Designing a minibinder for an arginine-rich face of RecX

Arginine makes a complicated neighbor. Its tip is positively charged and donates hydrogen bonds, while its long stem can pack like a nonpolar side chain. This site on the regulatory protein RecX from Geobacteraceae mixes many arginines with polar and hydrophobic residues, and an 84-residue helical minibinder has to accommodate them all. The structures and outcomes here are computed, so each verdict rests on a prediction rather than a measurement.

The target sequence: MTGSNQPSDCYLAALRLLTGRDYTCAALRRKLQQKRFAAEEAQQAVERLIREGYLQDQRYAERLVAAVRQNGSFTGYRLQQELRRRGVPPELIDQVLRESPADGDELERARHLVERRYAGFDPQAADERQLRRVAGFLQRRGYRSDLIRQLFEK

The starting binder: MSDVERAAEEVLEGLRELRELDEDDLTYREILERKKEELARLSRILDEARDAARDPEDKAAFQEAEEAYDYFLGLWRVEEAMAQ

Modelled complex:
Amino acid sequence: MTGSNQPSDCYLAALRLLTGRDYTCAALRRKLQQKRFAAEEAQQAVERLIREGYLQDQRYAERLVAAVRQNGSFTGYRLQQELRRRGVPPELIDQVLRESPADGDELERARHLVERRYAGFDPQAADERQLRRVAGFLQRRGYRSDLIRQLFEK
Amino acid sequence: MSDVERAAEEVLEGLRELRELDEDDLTYREILERKKEELARLSRILDEARDAARDPEDKAAFQEAEEAYDYFLGLWRVEEAMAQ
């Protein structure tokens, strides 16, 4: 077996990319091909980085979910879409969301988001038009209808 | 097309470009800073359009752009939190 202990240019480029941010395996492979490395070279570099512990899709997904939940900007299907867009495999998305429950009060995070966006909104005083506007805003960020109704009932 | 609808379209286009922003010679932190600067520019466009949006069509166009802006600002904050 011809073994080269010298790191390839592709592997070194991958390491440089990782100094600035974390990547999923799929996203790093795509980035390397955008930099004109052959698909086989990119795959080999990614596989080496997985073996060395520099790449782990589960770690990436857990970090993203935690950051999104701390921010409160979106949840539900929007969070799933963002994980998919970044290259997290579908079954891992389901696993991570199941194992990383939304332990924070999702209702309180929705309330906080509404307060930031709609200063002075009071569900007790709002007319139906205002309620529909806020509900649509939350729905587009992935909040479920039952949680939105609960937000308005108090 | 009204001035508000034009402004809303400019904001939506700017946000689309931010999602696709890629760099060969910039660090991730430099990309985040460029996104922050563009988000600040788009915010000013939204502020002007908010004051001008009076009829239902203009209000709907403004609301679409503002909601998209708020979503991408949230993404930027998430990316900042994940940065090294």

Each variant makes one mutation in the parent, the best design so far, and is compared with it.

With glutamate in place of binder Arg19, in the first helix, predicted affinity holds about level. The arginine forms a salt bridge with target Glu82 but also lies against the like-charged target Arg85. Glutamate finds no lasting partner, so an attraction and a repulsion may disappear together. The parent stays.

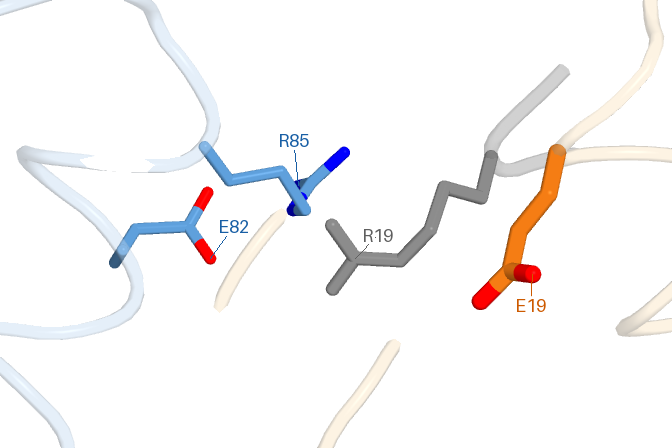
Glutamate in place of binder Arg19 near target Glu82 and Arg85, with the old side chain gray, the new one orange and target residues blue. Throughout, dashed lines are the polar contacts of just the one model drawn; only those that persist from model to model count as bonds in the text.

Aspartate in place of binder Met82, late in the third helix, is predicted to weaken binding severely. Methionine rests against target Tyr60, Arg63 and Leu64, with a backbone hydrogen bond to Arg63. The variant cannot be placed reliably on the target and is dropped. A short, charged group is probably a poor substitute for that nonpolar packing.

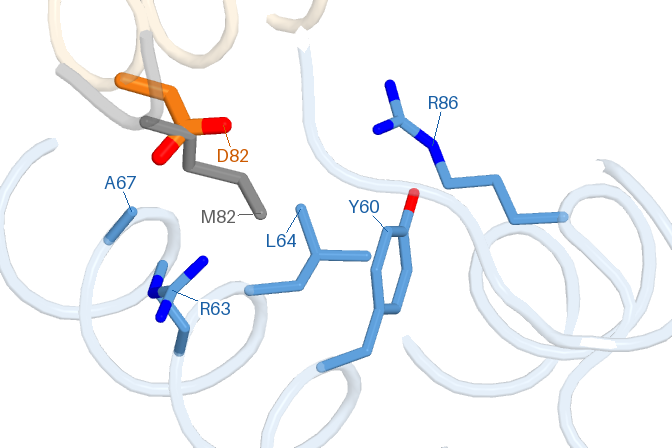
Aspartate in place of binder Met82, with target Tyr60, Arg63, Leu64, Ala67 and Arg86.

Histidine in place of binder Tyr28, in the second helix, is predicted to be neutral. Tyrosine covers target Gly20 and Arg21, while the smaller ring touches only Arg21. The extra coverage seems to matter little, and tyrosine remains.

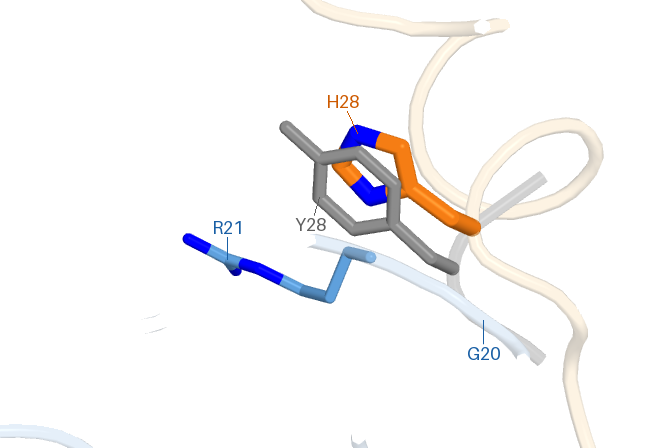
Histidine in place of binder Tyr28, with target Gly20 and Arg21.

Methionine in place of binder Gln63, in the third helix, has little predicted effect. Glutamine only grazes target Arg133, whereas methionine packs against it and makes a backbone hydrogen bond with target Arg117. Losses elsewhere, including the salt bridge from binder Asp24 to target Lys35, may offset this. The parent is unchanged.

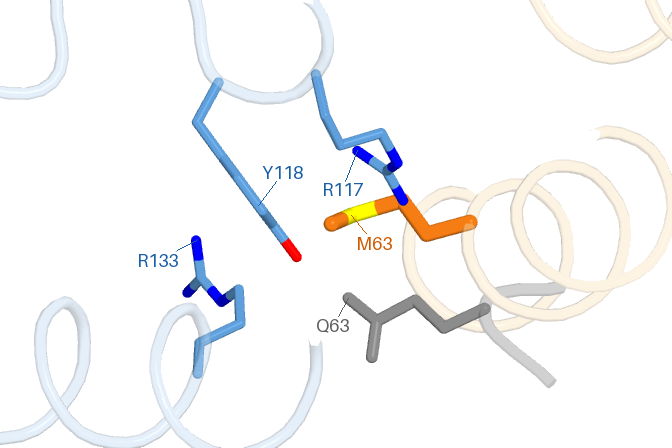
Methionine in place of binder Gln63, with target Arg117, Tyr118 and Arg133.

Tryptophan in place of binder Arg19 leaves predicted affinity about the same and is set aside. Like glutamate, it gives up the contacts with target Glu82 and Arg85 without settling on new ones. Such different side chains faring alike suggests that this position contributes little.

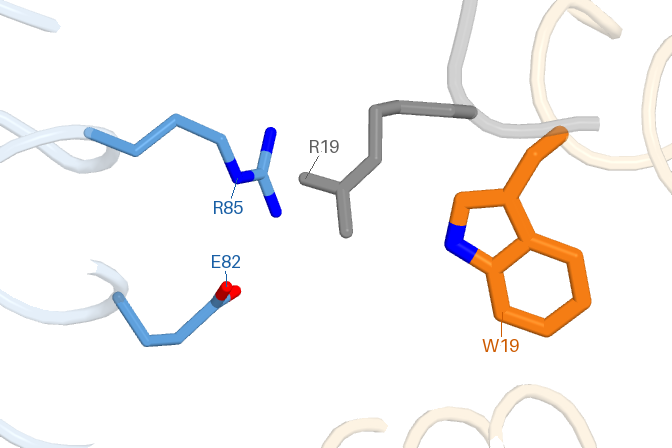
Tryptophan in place of binder Arg19, with target Glu82 and Arg85.

At the binder's C-terminus, histidine in place of Gln84 is predicted to be neutral. Glutamine skims the surface, while histidine lies along target Thr19 through Asp22 and hydrogen-bonds with target Leu18, Gly20 and Asp22. Binder Arg19 meanwhile loses its salt bridge. The contacts do not clearly explain why the closer fit brings no gain, and glutamine stays.

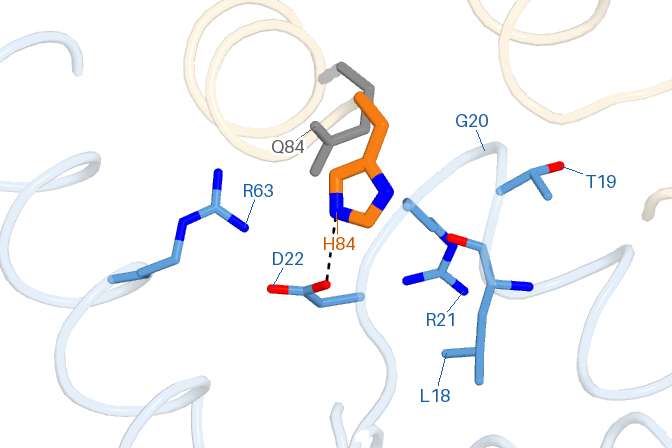
Histidine in place of binder Gln84, with target Leu18 through Asp22 and Arg63.

Glutamate in place of binder Arg77, in the third helix, is predicted to strengthen binding. Arginine puts a positive charge beside target Arg116. Glutamate instead forms salt bridges with target Arg116 and Arg141, a hydrogen bond with Ser73 and a backbone hydrogen bond with Asn71. The binder also shifts, letting its Asp70 pair with target Arg140. Relief of repulsion and the new polar contacts probably both help. This variant becomes the parent.

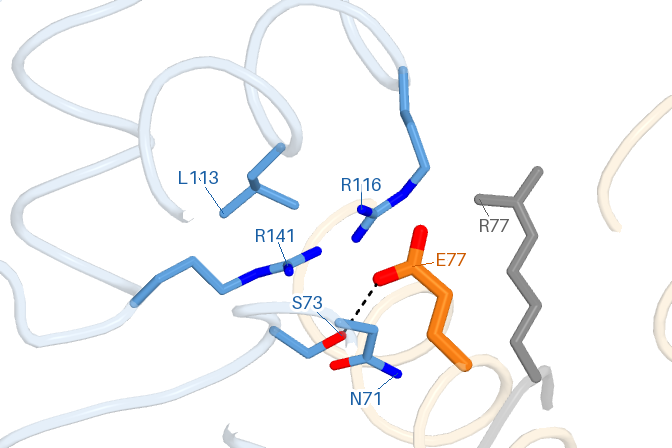
Glutamate in place of binder Arg77, with target Asn71, Ser73, Arg116 and Arg141.

With tyrosine in place of the neighboring binder Val78, predicted affinity falls sharply. Valine nestles against target Val68 and Phe74. Tyrosine reaches further, hydrogen-bonding with target Tyr60 and Arg86, but binder Glu67 loses its salt bridge to target Arg140 and binder Glu77 its bond to target Ser73. The large ring may disturb how the helix sits, and valine is retained.

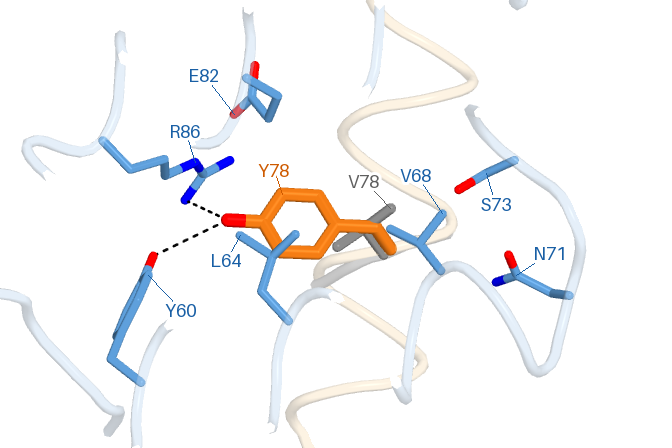
Tyrosine in place of binder Val78, with target Tyr60, Leu64, Val68, Glu82 and Arg86.

Tryptophan in place of binder Glu77 is predicted to destabilize the complex. The ring leans on target Leu113 and Arg116 but reproduces none of glutamate's salt bridges or hydrogen bonds. Packing apparently cannot replace those polar contacts, so the parent keeps glutamate.

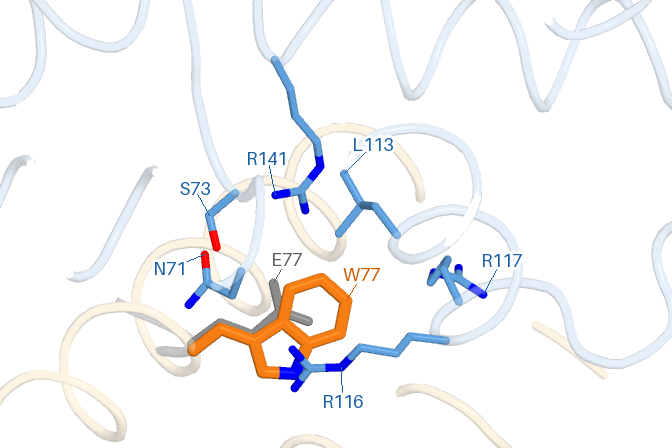
Tryptophan in place of binder Glu77, with target Asn71, Ser73, Leu113, Arg116 and Arg141.

For alanine in place of binder Asp70, midway along the third helix, the predicted effect is negative. Aspartate bridges target Arg117 and Arg140, touches Phe137 and makes a backbone hydrogen bond with Arg141. Alanine merely brushes Arg141, and binder Glu77 loses its links to target Asn71 and Arg116. The aspartate, which stays, seems to anchor this stretch of helix.

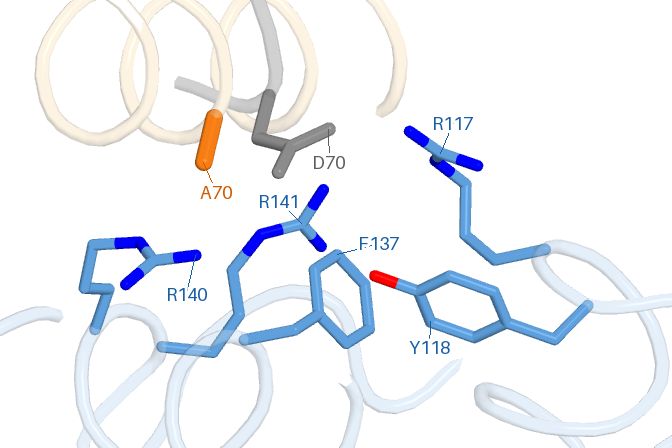
Alanine in place of binder Asp70, with target Arg117, Phe137, Arg140 and Arg141.

One residue along, aspartate in place of binder Tyr71 is predicted to be beneficial. Tyrosine simply lies against target Arg78, while aspartate forms a salt bridge with it. Nearby, binder Leu75 moves from target Arg85 to Glu82. Pairing with this arginine's charge appears to be worth more than covering it with a ring, and the mutation is carried forward.

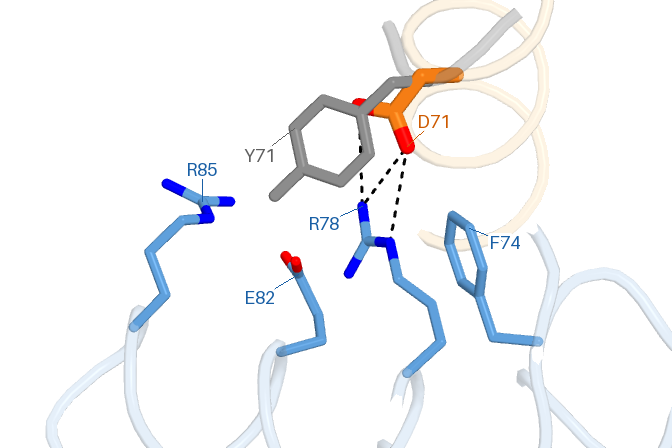
Aspartate in place of binder Tyr71, with target Phe74, Arg78, Glu82 and Arg85.

Aspartate in place of binder Glu77 is predicted to be deleterious. The charge is the same, but the side chain is a carbon shorter, and the bonds to target Asn71, Ser73 and Arg116 fade to glancing contact. Binder Glu79 also loses its salt bridge to target Arg86. Negative charge without well-placed bonds seems insufficient here, and the variant is dropped.

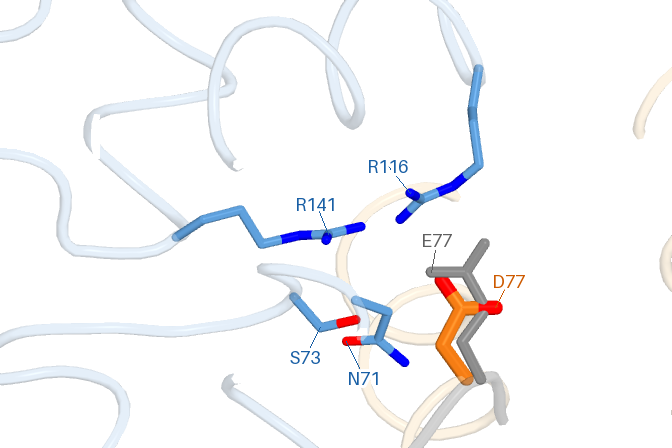
Aspartate in place of binder Glu77, with target Asn71, Ser73, Arg116 and Arg141.

Glutamate in place of binder Asp24, in the loop after the first helix, makes little difference to predicted affinity. Aspartate pairs with target Lys35, which glutamate hardly contacts. That salt bridge looks dispensable, though the parent stays as it is.

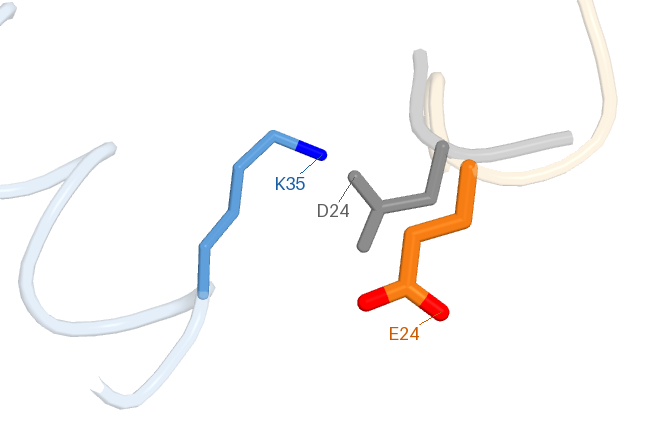
Glutamate in place of binder Asp24, with target Lys35.

With phenylalanine in place of binder Arg50, in the second helix, predicted affinity rises. Arginine presses against target Arg133, close to both its positive charge and that of Arg117. The uncharged ring lies across target Arg129, Gln130 and Arg133, and its backbone hydrogen-bonds with Arg129. Binder Asp47 gains salt bridges to target Arg117 and Arg133, although binder Asp22 and Glu67 lose theirs. Broader packing without repulsion is a likely explanation, and this becomes the parent.

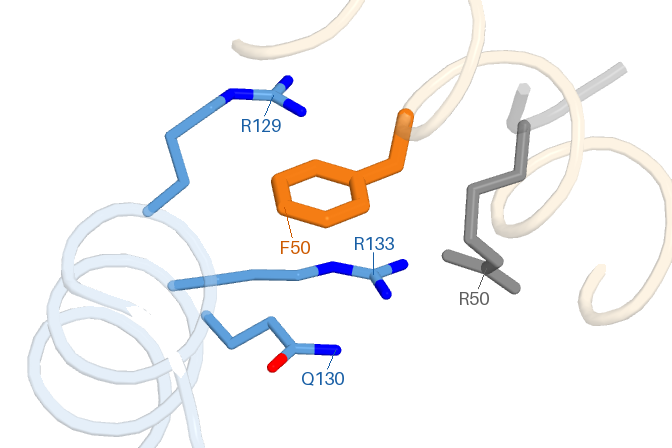
Phenylalanine in place of binder Arg50, with target Arg129, Gln130 and Arg133.

Aspartate in place of binder Glu79, in the third helix, is predicted to be neutral. Either acid forms the salt bridge with target Arg86, perhaps because that flexible arginine accommodates both lengths. Glutamate is retained.

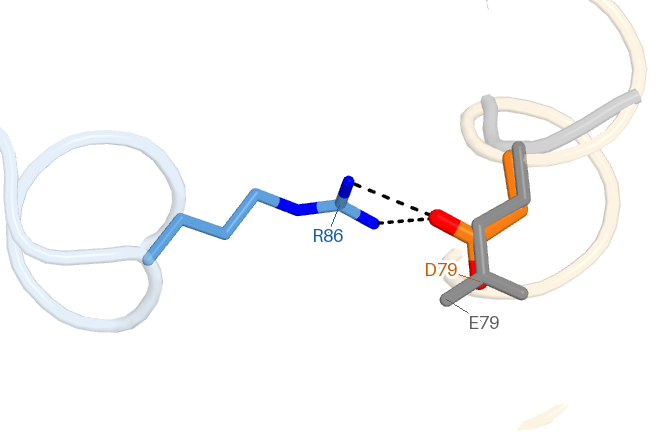
Aspartate in place of binder Glu79, with target Arg86.

Asparagine in place of binder Glu77 leaves predicted binding essentially unchanged and is not adopted. It loses the salt bridges and the bond to target Ser73, but keeps the backbone hydrogen bond with target Asn71 and hydrogen-bonds to Arg141. Asparagine is uncharged and about as short as aspartate, so neither charge nor length alone explains this position. Keeping some polar bonds may be what counts, though the two were tried in different parents.

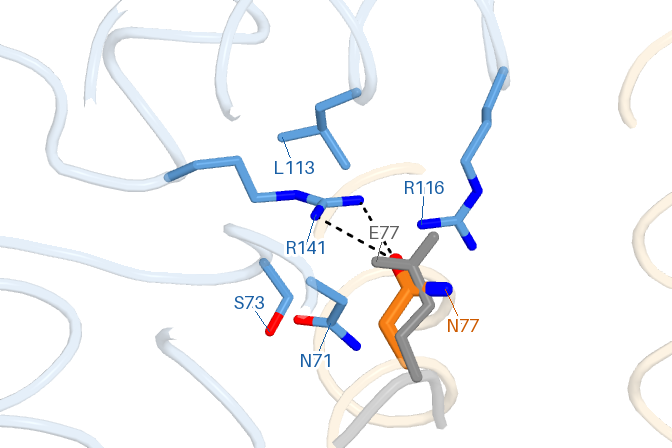
Asparagine in place of binder Glu77, with target Asn71, Ser73, Arg116 and Arg141.

The best design overall carries phenylalanine in place of Arg50, aspartate in place of Tyr71 and glutamate in place of Arg77, and its predicted binding is far stronger than that of the starting binder.

Its sequence: MSDVERAAEEVLEGLRELRELDEDDLTYREILERKKEELARLSRILDEAFDAARDPEDKAAFQEAEEAYDDFLGLWEVEEAMAQ

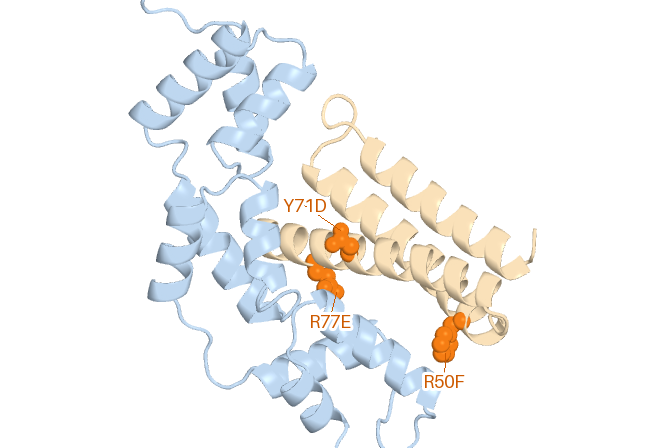
The whole final complex, with the target pale blue, the binder pale orange and the side chains that differ from the start as orange spheres.

The predictions favor a binder whose third helix carries most of the interface, with acids facing the target's arginines. Binder Asp70 pairs with target Arg117 and Arg140, and binder Asp71 with target Arg78 and Arg85. Binder position 77 suits a polar residue that keeps its hydrogen bonds, either glutamate or asparagine. Toward the end of that helix, the preference includes nonpolar packing, with a compact Val78 against target Val68 and Phe74, and Met82 against target Tyr60 and Leu64. On the binder's second helix, an uncharged ring at position 50 suits the surface around target Arg129 and Arg133.

The same predictions argue against arginine at binder position 50 or 77, tryptophan or aspartate at 77, removing the acid at 70, a bulky ring at 78 and a short acid at 82. Binder positions 19, 24, 28, 63, 79 and 84 tolerate the mutations tried, and added contacts alone are no assurance of higher predicted affinity.